Reading a nanobody interface with a Pseudonocardiaceae acyltransferase

The starting design is a nanobody modelled with all three CDR loops against the target, an acyltransferase from Pseudonocardiaceae (possibly a single domain). All structures and binding outcomes here are computed, not measured.

Target: MHSRIANSSAGPIHVVGAGGLGREALDALFALRMKPDDLVLVDDYLCDGEVHGVRVLRPQDVSRGRFVVAVADPSVRRRLAERLQHRGLTATSIVHPRATVAHDAILGSGCIVLANAFVSCGTRLGPHSQVQYNATIGHDSVLQECVTVLPGANIAGNVSLLQDVTVGSNACVLQGLRVGARTFVGAGAVVTKDQPGDRVLVGVPARSHQASVV

Starting binder: QVQLQESGGGLVQPGGSLRLSCAASGDVLKISEAGWYRQAPGHQRELVAVKDVDDTAEYTESVKGRFTISRDNARKMVYLQMNSLKPEDTAVYYCNAIIVRIIGDDPEKKEYWGQGTQVTVSS

Backbone model:
Amino acid sequence: MHSRIANSSAGPIHVVGAGGLGREALDALFALRMKPDDLVLVDDYLCDGEVHGVRVLRPQDVSRGRFVVAVADPSVRRRLAERLQHRGLTATSIVHPRATVAHDAILGSGCIVLANAFVSCGTRLGPHSQVQYNATIGHDSVLQECVTVLPGANIAGNVSLLQDVTVGSNACVLQGLRVGARTFVGAGAVVTKDQPGDRVLVGVPARSHQASVV
Amino acid sequence: QVQLQESGGGLVQPGGSLRLSCAASGDVLKISEAGWYRQAPGHQRELVAVKDVDDTAEYTESVKGRFTISRDNARKMVYLQMNSLKPEDTAVYYCNAIIVRIIGDDPEKKEYWGQGTQVTVSS
Repeated sequence: MHSRIANSSAGPIHVVGAGGLGREALDALFALRMKPDDLVLVDDYLCDGEVHGVRVLRPQDVSRGRFVVAVADPSVRRRLAERLQHRGLTATSIVHPRATVAHDAILGSGCIVLANAFVSCGTRLGPHSQVQYNATIGHDSVLQECVTVLPGANIAGNVSLLQDVTVGSNACVLQGLRVGARTFVGAGAVVTKDQPGDRVLVGVPARSHQASVV
Repeated sequence: QVQLQESGGGLVQPGGSLRLSCAASGDVLKISEAGWYRQAPGHQRELVAVKDVDDTAEYTESVKGRFTISRDNARKMVYLQMNSLKPEDTAVYYCNAIIVRIIGDDPEKKEYWGQGTQVTVSS
């Protein structure tokens, strides 16, 4: 298995966020045969130490290289990514060697695709989207930027997930549906019809739990 | 559970000052980023000020020099000092923050919004 990282020779790869997802991103990079010296963790709370031999820097000490944001909250991830790109760092994607990504799938910058994820043919993932372990993206589906598909979630074919959508662990979005921006699909929910933006959905069939207008 | 609560809004005459406060309550370890947004009737919510994770402050052009954002992690507070207020500053002001808290043994960063506080500058 050769490179599952967007090709770049410009400096180290910064994994932004040193929590659990950050450690999972490191695991993916180690599986890709990266060495600790090629990597940096970045965190404003867990800083000034090491995790698995990788130095943890404060955000203000980051100035050049590549990055990926390992924070699940889409608006947090967006803000961190925008700030680092403004400083001149280049977003890079991580694809775990045990993920399956179809040859014609298009991944934007800064994506994370973890072990056992399946990204099917004809798909497009917008920048900074995440397909976490055991999640599946069906054929011809389109994820806009900063979409988060949590472990075990199943996105069927021809689905549109607009920006900042989160699909909770083991949730399901049925074929041909559109989920509007910033909607959160609760764990285990089954989305059976198109959904507007800015909703929190729960249950089978998924319904608005409590309208959230933020 | 984390909540953000704004205070300090009200009615003020042009040229006056107000200080908005935002208290973060609940299981809050750190306010990682903080911001203030505002929304006037018929308009989209817009950024007013943000204090980012590296302590850099940014302001929308119309408030530069008049407004100052600050963050006090010891007290879990975010502030917006508003000076030289103008009628066009009339809006509902919302506190926004990225909060670090521990879930099990793992820190979590998540965005929260307050419910808003009305600022009215009489014309």

Numbering runs sequentially along each chain, without an antibody scheme. The binder's CDR1 and CDR3 meet a target loop carrying Asp43, Asp44 and Tyr45, and CDR3 also reaches target Gly20 and Arg23. Acidic binder residues face the target's helical Arg79, Arg83 and Arg87. Each mutant is made from, and compared with, the current lead, initially this design.

1. What does E33Q do in CDR1? Result: The mutant is predicted to bind far worse. Binder Glu33 forms a salt bridge with target Arg83, whereas the mutant has no reliable pose. Glutamine is similar in size but neutral, so the charge probably matters.

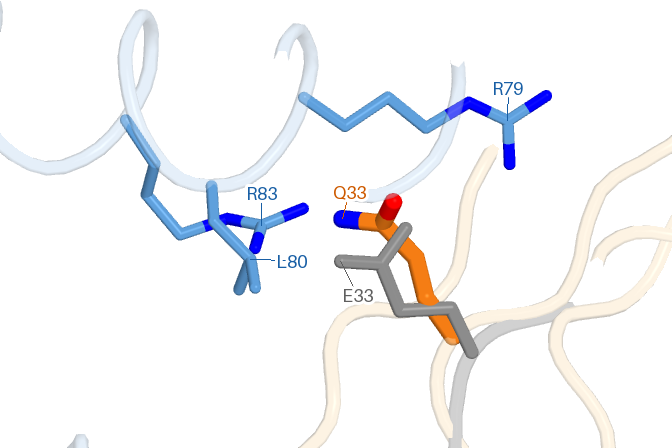
E33Q overlaid on the earlier pose near target Arg79, Leu80 and Arg83, with the old side chain gray, the new orange and target residues blue. Here and below, any dashes link polar atoms that lie close in one sampled model; the text counts only contacts that most of the models share.

2. How does K109L in CDR3 fare? Result: It is predicted to impair binding severely. Binder Lys109 pairs with target Asp43 and Asp44, and with leucine the model finds no convincing placement. A hydrophobic side chain likely suits these acids poorly.

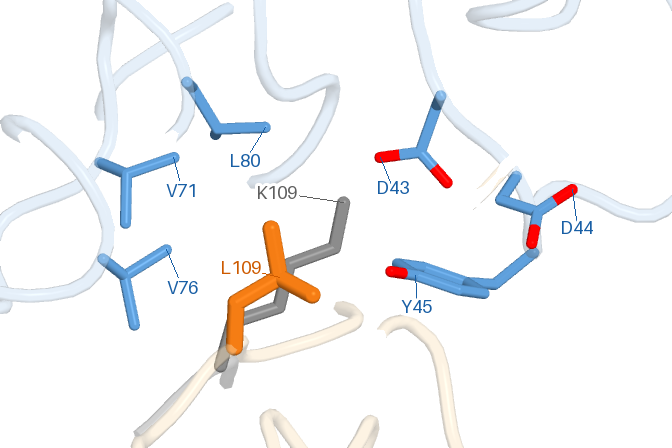
K109L near target Asp43, Asp44 and Tyr45.

3. What about S32H in CDR1 with D106S in CDR3? Result: The pair is predicted to bind much worse. Binder Ser32 hydrogen-bonds to target Asp44, while binder Asp106 touches target Gly19, hydrogen-bonds to the Gly20 backbone and pairs with Arg23. The mutant's pose is uncertain, and either mutation could be responsible.

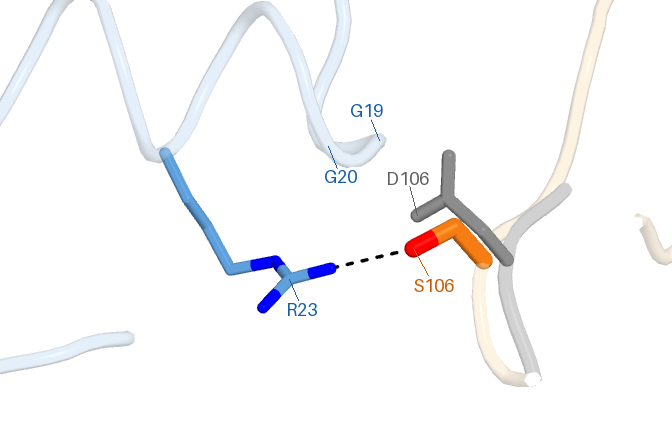
D106S near target Gly19, Gly20 and Arg23.

4. What follows from D52T in CDR2? Result: It is predicted to improve binding and becomes the current lead. Binder Thr52 still rests against target Arg83 but lacks aspartate's salt bridge, which binder Glu58 now supplies. Binder Asp54 gains contact with target Pro59, while binder Glu111 loses a backbone hydrogen bond to target Asp73. Removing an acid may ease charge crowding around the arginine.

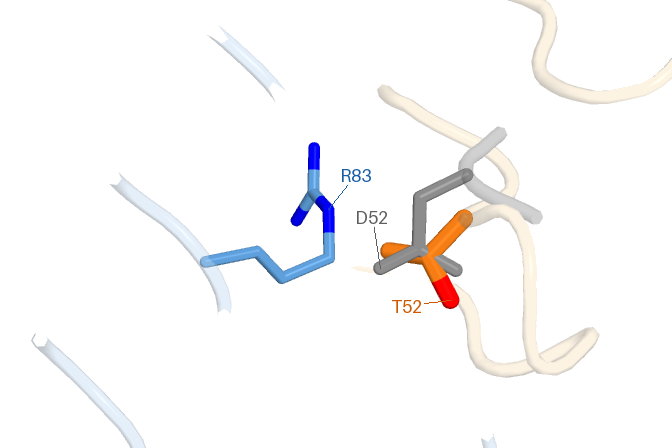
D52T beside target Arg83.

5. How does V100R in CDR3 compare? Result: The mutant is predicted to bind worse. Binder Arg100 keeps valine's contact with target Tyr45 and adds salt bridges to Asp43 and Asp44. However, binder Glu58, Ile98 and Asp106 lose their links to target Arg83, Arg79 and Arg23, respectively. The local gain seems to unsettle the wider interface.

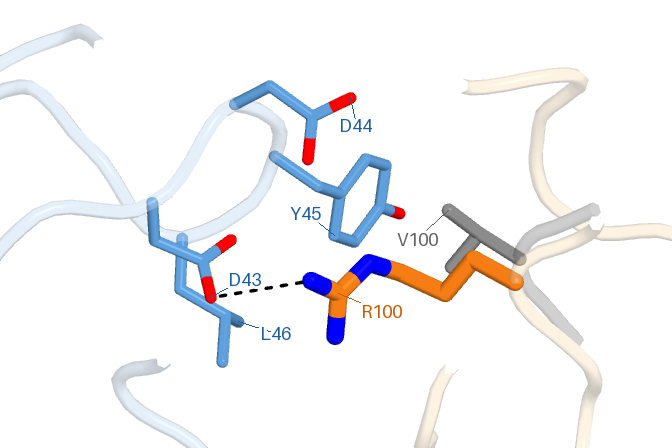
V100R near target Asp43, Asp44 and Tyr45.

6. What happens with K30H in CDR1 and V53W in CDR2? Result: Together they are predicted to improve binding greatly, and both join Thr52 in the current lead. Binder His30 gives up lysine's salt bridge to target Asp44 but still hydrogen-bonds to that residue and touches Tyr45. Binder Trp53 retains valine's contacts with target Asp44, Pro59 and Leu80 and also reaches Val16 and Val42. Its broad ring plausibly fills this hydrophobic patch, though this mutant cannot apportion the credit.

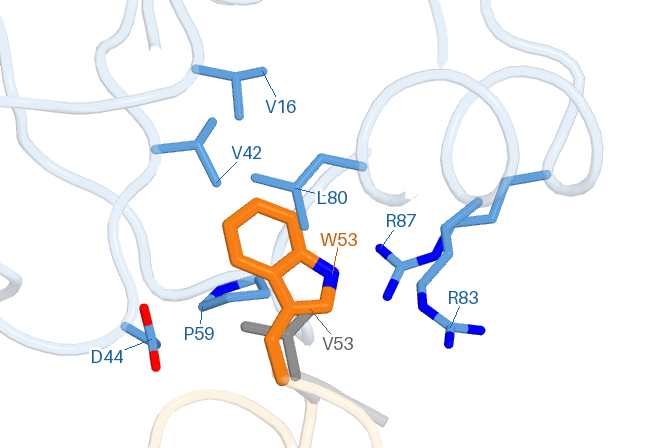
V53W among target Val16, Val42, Asp44, Pro59 and Leu80.

7. What do H30K and W53A do together? Result: The mutant is predicted to bind far worse. Binder Lys30 touches target Tyr45 and hydrogen-bonds to the Asp44 backbone without regaining its salt bridge. Binder Ala53 reaches only target Asp44, and binder Glu58 lets go of target Arg83. Vacating the hydrophobic patch is a plausible cause, but both mutations may contribute.

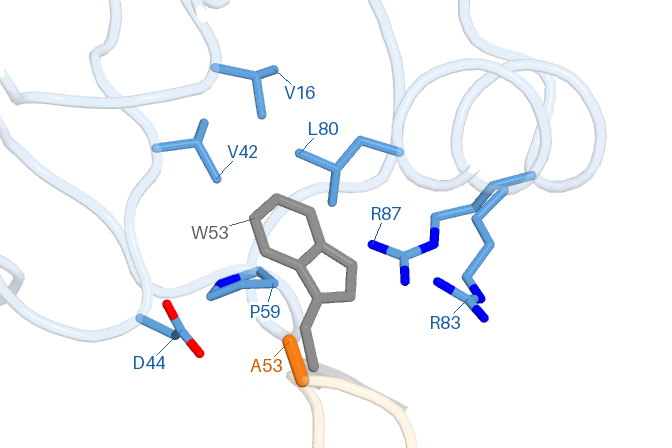
W53A near target Val16, Val42, Asp44, Pro59 and Leu80.

8. What is the effect of D54K in CDR2? Result: It is predicted to impair binding sharply. Binder Asp54 lies against target Pro59 and Gln60 and pairs with Arg87. The mutant has no dependable pose, perhaps because lysine turns that attraction into repulsion.

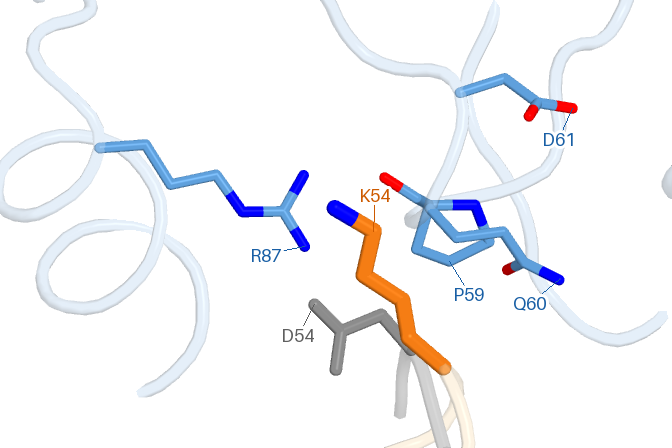
D54K overlaid on the earlier pose near target Pro59, Gln60 and Arg87.

9. How do S32R in CDR1 and N96E in CDR3 fare? Result: This combination is predicted to bind much worse. In the current lead, binder Ser32 and Asn96 hydrogen-bond to target Asp44 and Arg79, respectively. The new charges look complementary, yet no trustworthy pose emerges. Either longer side chain might lack room.

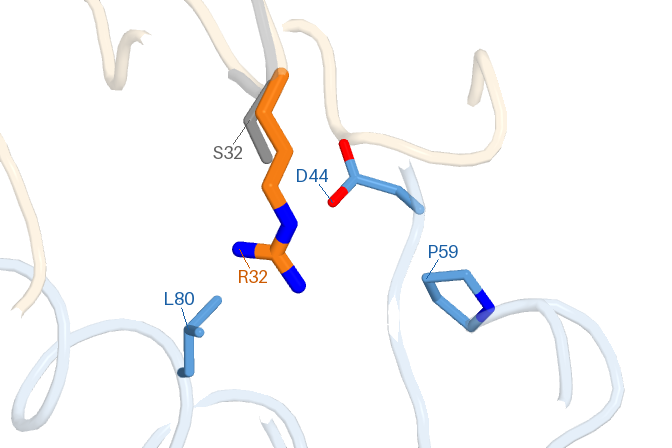
S32R overlaid on the earlier pose near target Asp44, Pro59 and Leu80.

10. What does H30I change? Result: The mutant is predicted to bind far worse. Binder Ile30 touches target Asp44 and Tyr45 but cannot make histidine's hydrogen bond. Binder Glu58 also loses target Arg83, and binder Pro107 loses target Leu46. The aspartate may prefer a polar neighbour.

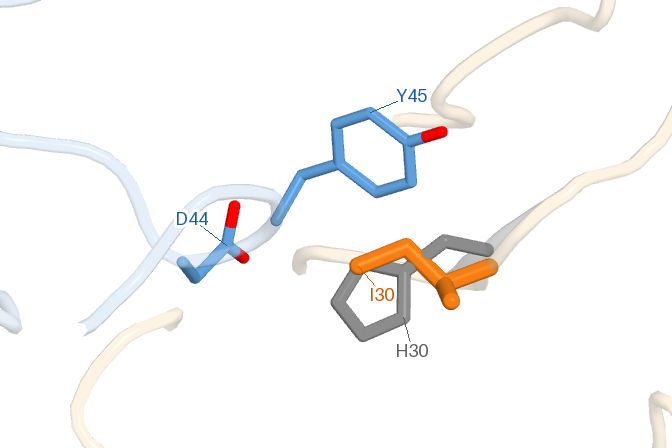
H30I beside target Asp44 and Tyr45.

11. What about D106E with K109S? Result: The pair is predicted to impair binding. Binder Glu106 keeps the salt bridge to target Arg23 but loses Gly19 and Gly20. Binder Ser109 still touches target Val76 but no longer pairs with Asp43 and Asp44. Either loss could explain the decline.

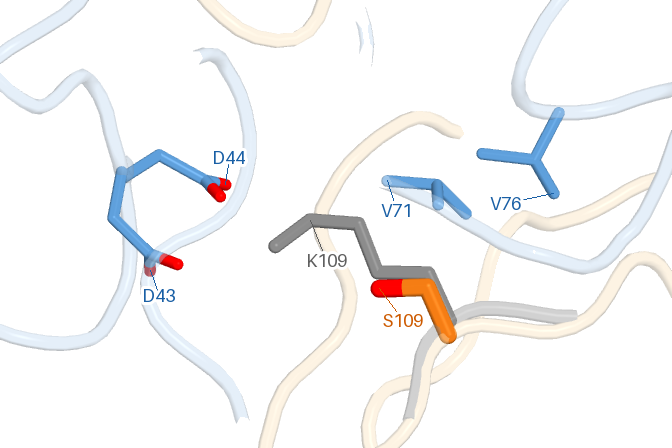
K109S near target Asp43, Asp44 and Val76.

12. How do L29I in CDR1 and D54E compare with the current lead? Result: The mutant is predicted to bind about equally well and is not adopted. Binder Ile29 contacts target Tyr45 as leucine does. Binder Glu54 loses target Gln60 but keeps Pro59 and the Arg87 salt bridge. Both mutations preserve the side-chain chemistry, which probably explains the similarity.

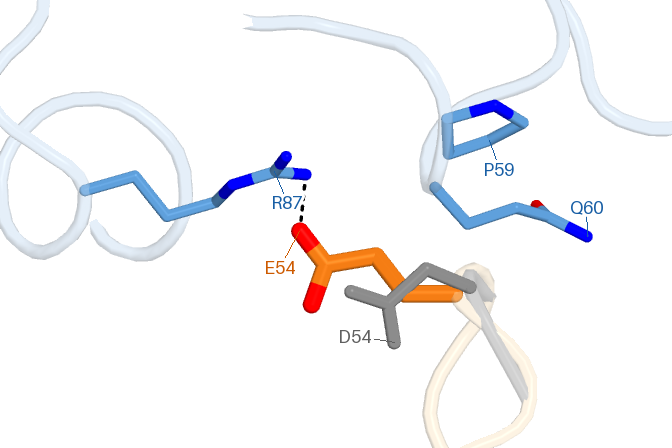
D54E near target Pro59, Gln60 and Arg87.

13. What happens when H30I accompanies T56S in CDR2? Result: The mutant is predicted to bind worse. Binder Ile30 again touches target Asp44 and Tyr45 without the hydrogen bond. Neither threonine nor serine at binder position 56 holds a lasting target contact, and the contacts do not clearly explain why the drop is milder than with H30I alone.

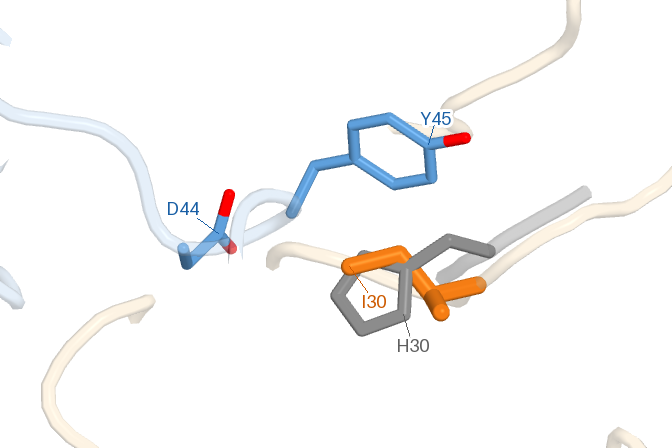
H30I next to target Asp44 and Tyr45.

14. What does K110Y do in CDR3? Result: Predicted binding is essentially unchanged, so the current lead stays. Binder Lys110 only grazes target Asp73 and Val76, while tyrosine settles against Asp73. This position seems peripheral.

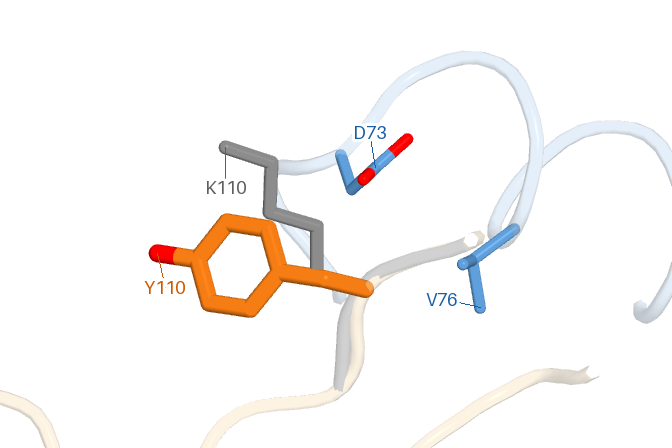
K110Y near target Asp73 and Val76.

15. How does V100D fare? Result: It is predicted to bind about as well and is not kept. Binder Asp100 still touches target Tyr45 but sits near the like charges of Asp43 and Asp44. Binder His30 loses its hydrogen bond to target Asp44 while staying in contact, and binder Glu111 regains its bond to target Asp73. These shifts may offset each other, but charge pairing alone explains neither this outcome nor that of V100R.

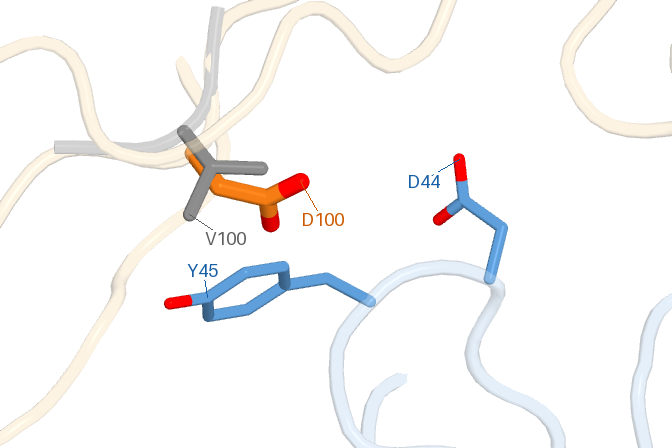
V100D beside target Asp44 and Tyr45.

16. What follows from W53S? Result: It is predicted to impair binding severely. Binder Ser53 touches only target Asp44, abandoning Val16, Val42, Pro59 and Leu80, and binder Asp106 slips away from target Gly19 and Gly20. This single mutation supports the inference that tryptophan's bulk anchors the interface.

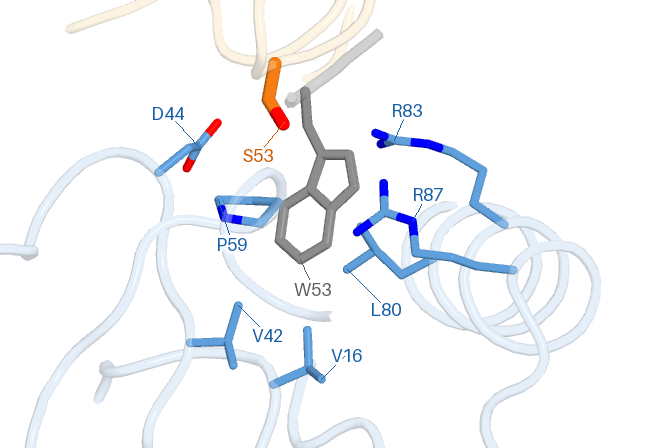
W53S near target Val16, Val42, Asp44, Pro59 and Leu80.

17. What does D54E do alone? Result: Predicted binding holds roughly steady, and the current lead remains. Binder Glu54 again loses target Gln60 but lies against Pro59 and Arg87, keeping the salt bridge. Set beside D54K, this suggests that charge matters more than length here.

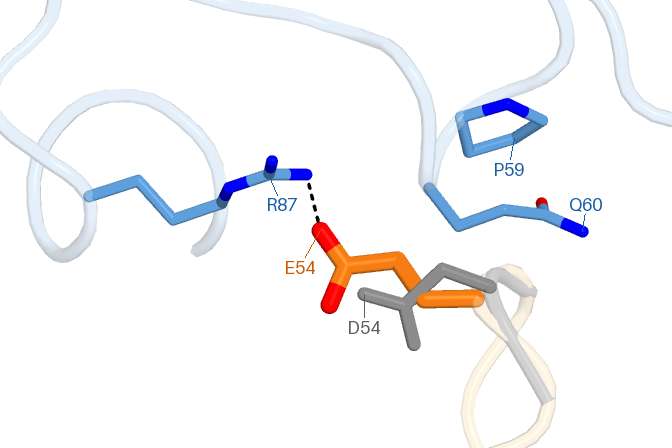
D54E beside target Pro59, Gln60 and Arg87.

The best design is the lead from mutant 6, carrying K30H, D52T and V53W. It has a confidently modelled interface and is predicted to bind far better than the start.

Final binder: QVQLQESGGGLVQPGGSLRLSCAASGDVLHISEAGWYRQAPGHQRELVAVKTWDDTAEYTESVKGRFTISRDNARKMVYLQMNSLKPEDTAVYYCNAIIVRIIGDDPEKKEYWGQGTQVTVSS

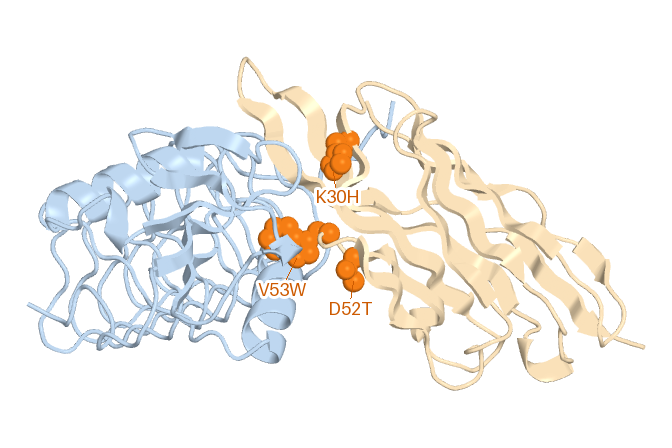
The final complex, with the target pale blue, the binder pale orange and side chains that differ from the start as orange spheres.

Against this target, the predictions favor a large aromatic side chain at binder position 53, covering target Val16, Val42, Pro59 and Leu80. Around target Asp43 and Asp44, they favor binder His30, Ser32 and Lys109 as polar partners. Facing the target's arginines, they favor binder Glu33 at Arg79 and Arg83, either acid at binder position 54 for Arg87, and binder Asp106 at Arg23, with neutral threonine at binder position 52. Support for binder Ser32 and Asp106, like that for Asn96, comes only from paired mutations.

Binder positions 29 and 110 appear tolerant of the changes tried, and position 100 accepts valine or aspartate. The predictions argue against shrinking binder residue 53, neutralizing 33, making 54 positive, or placing aliphatic side chains at 30 or 109. They also caution against arginine at binder position 100, where new salt bridges come with lost contacts elsewhere.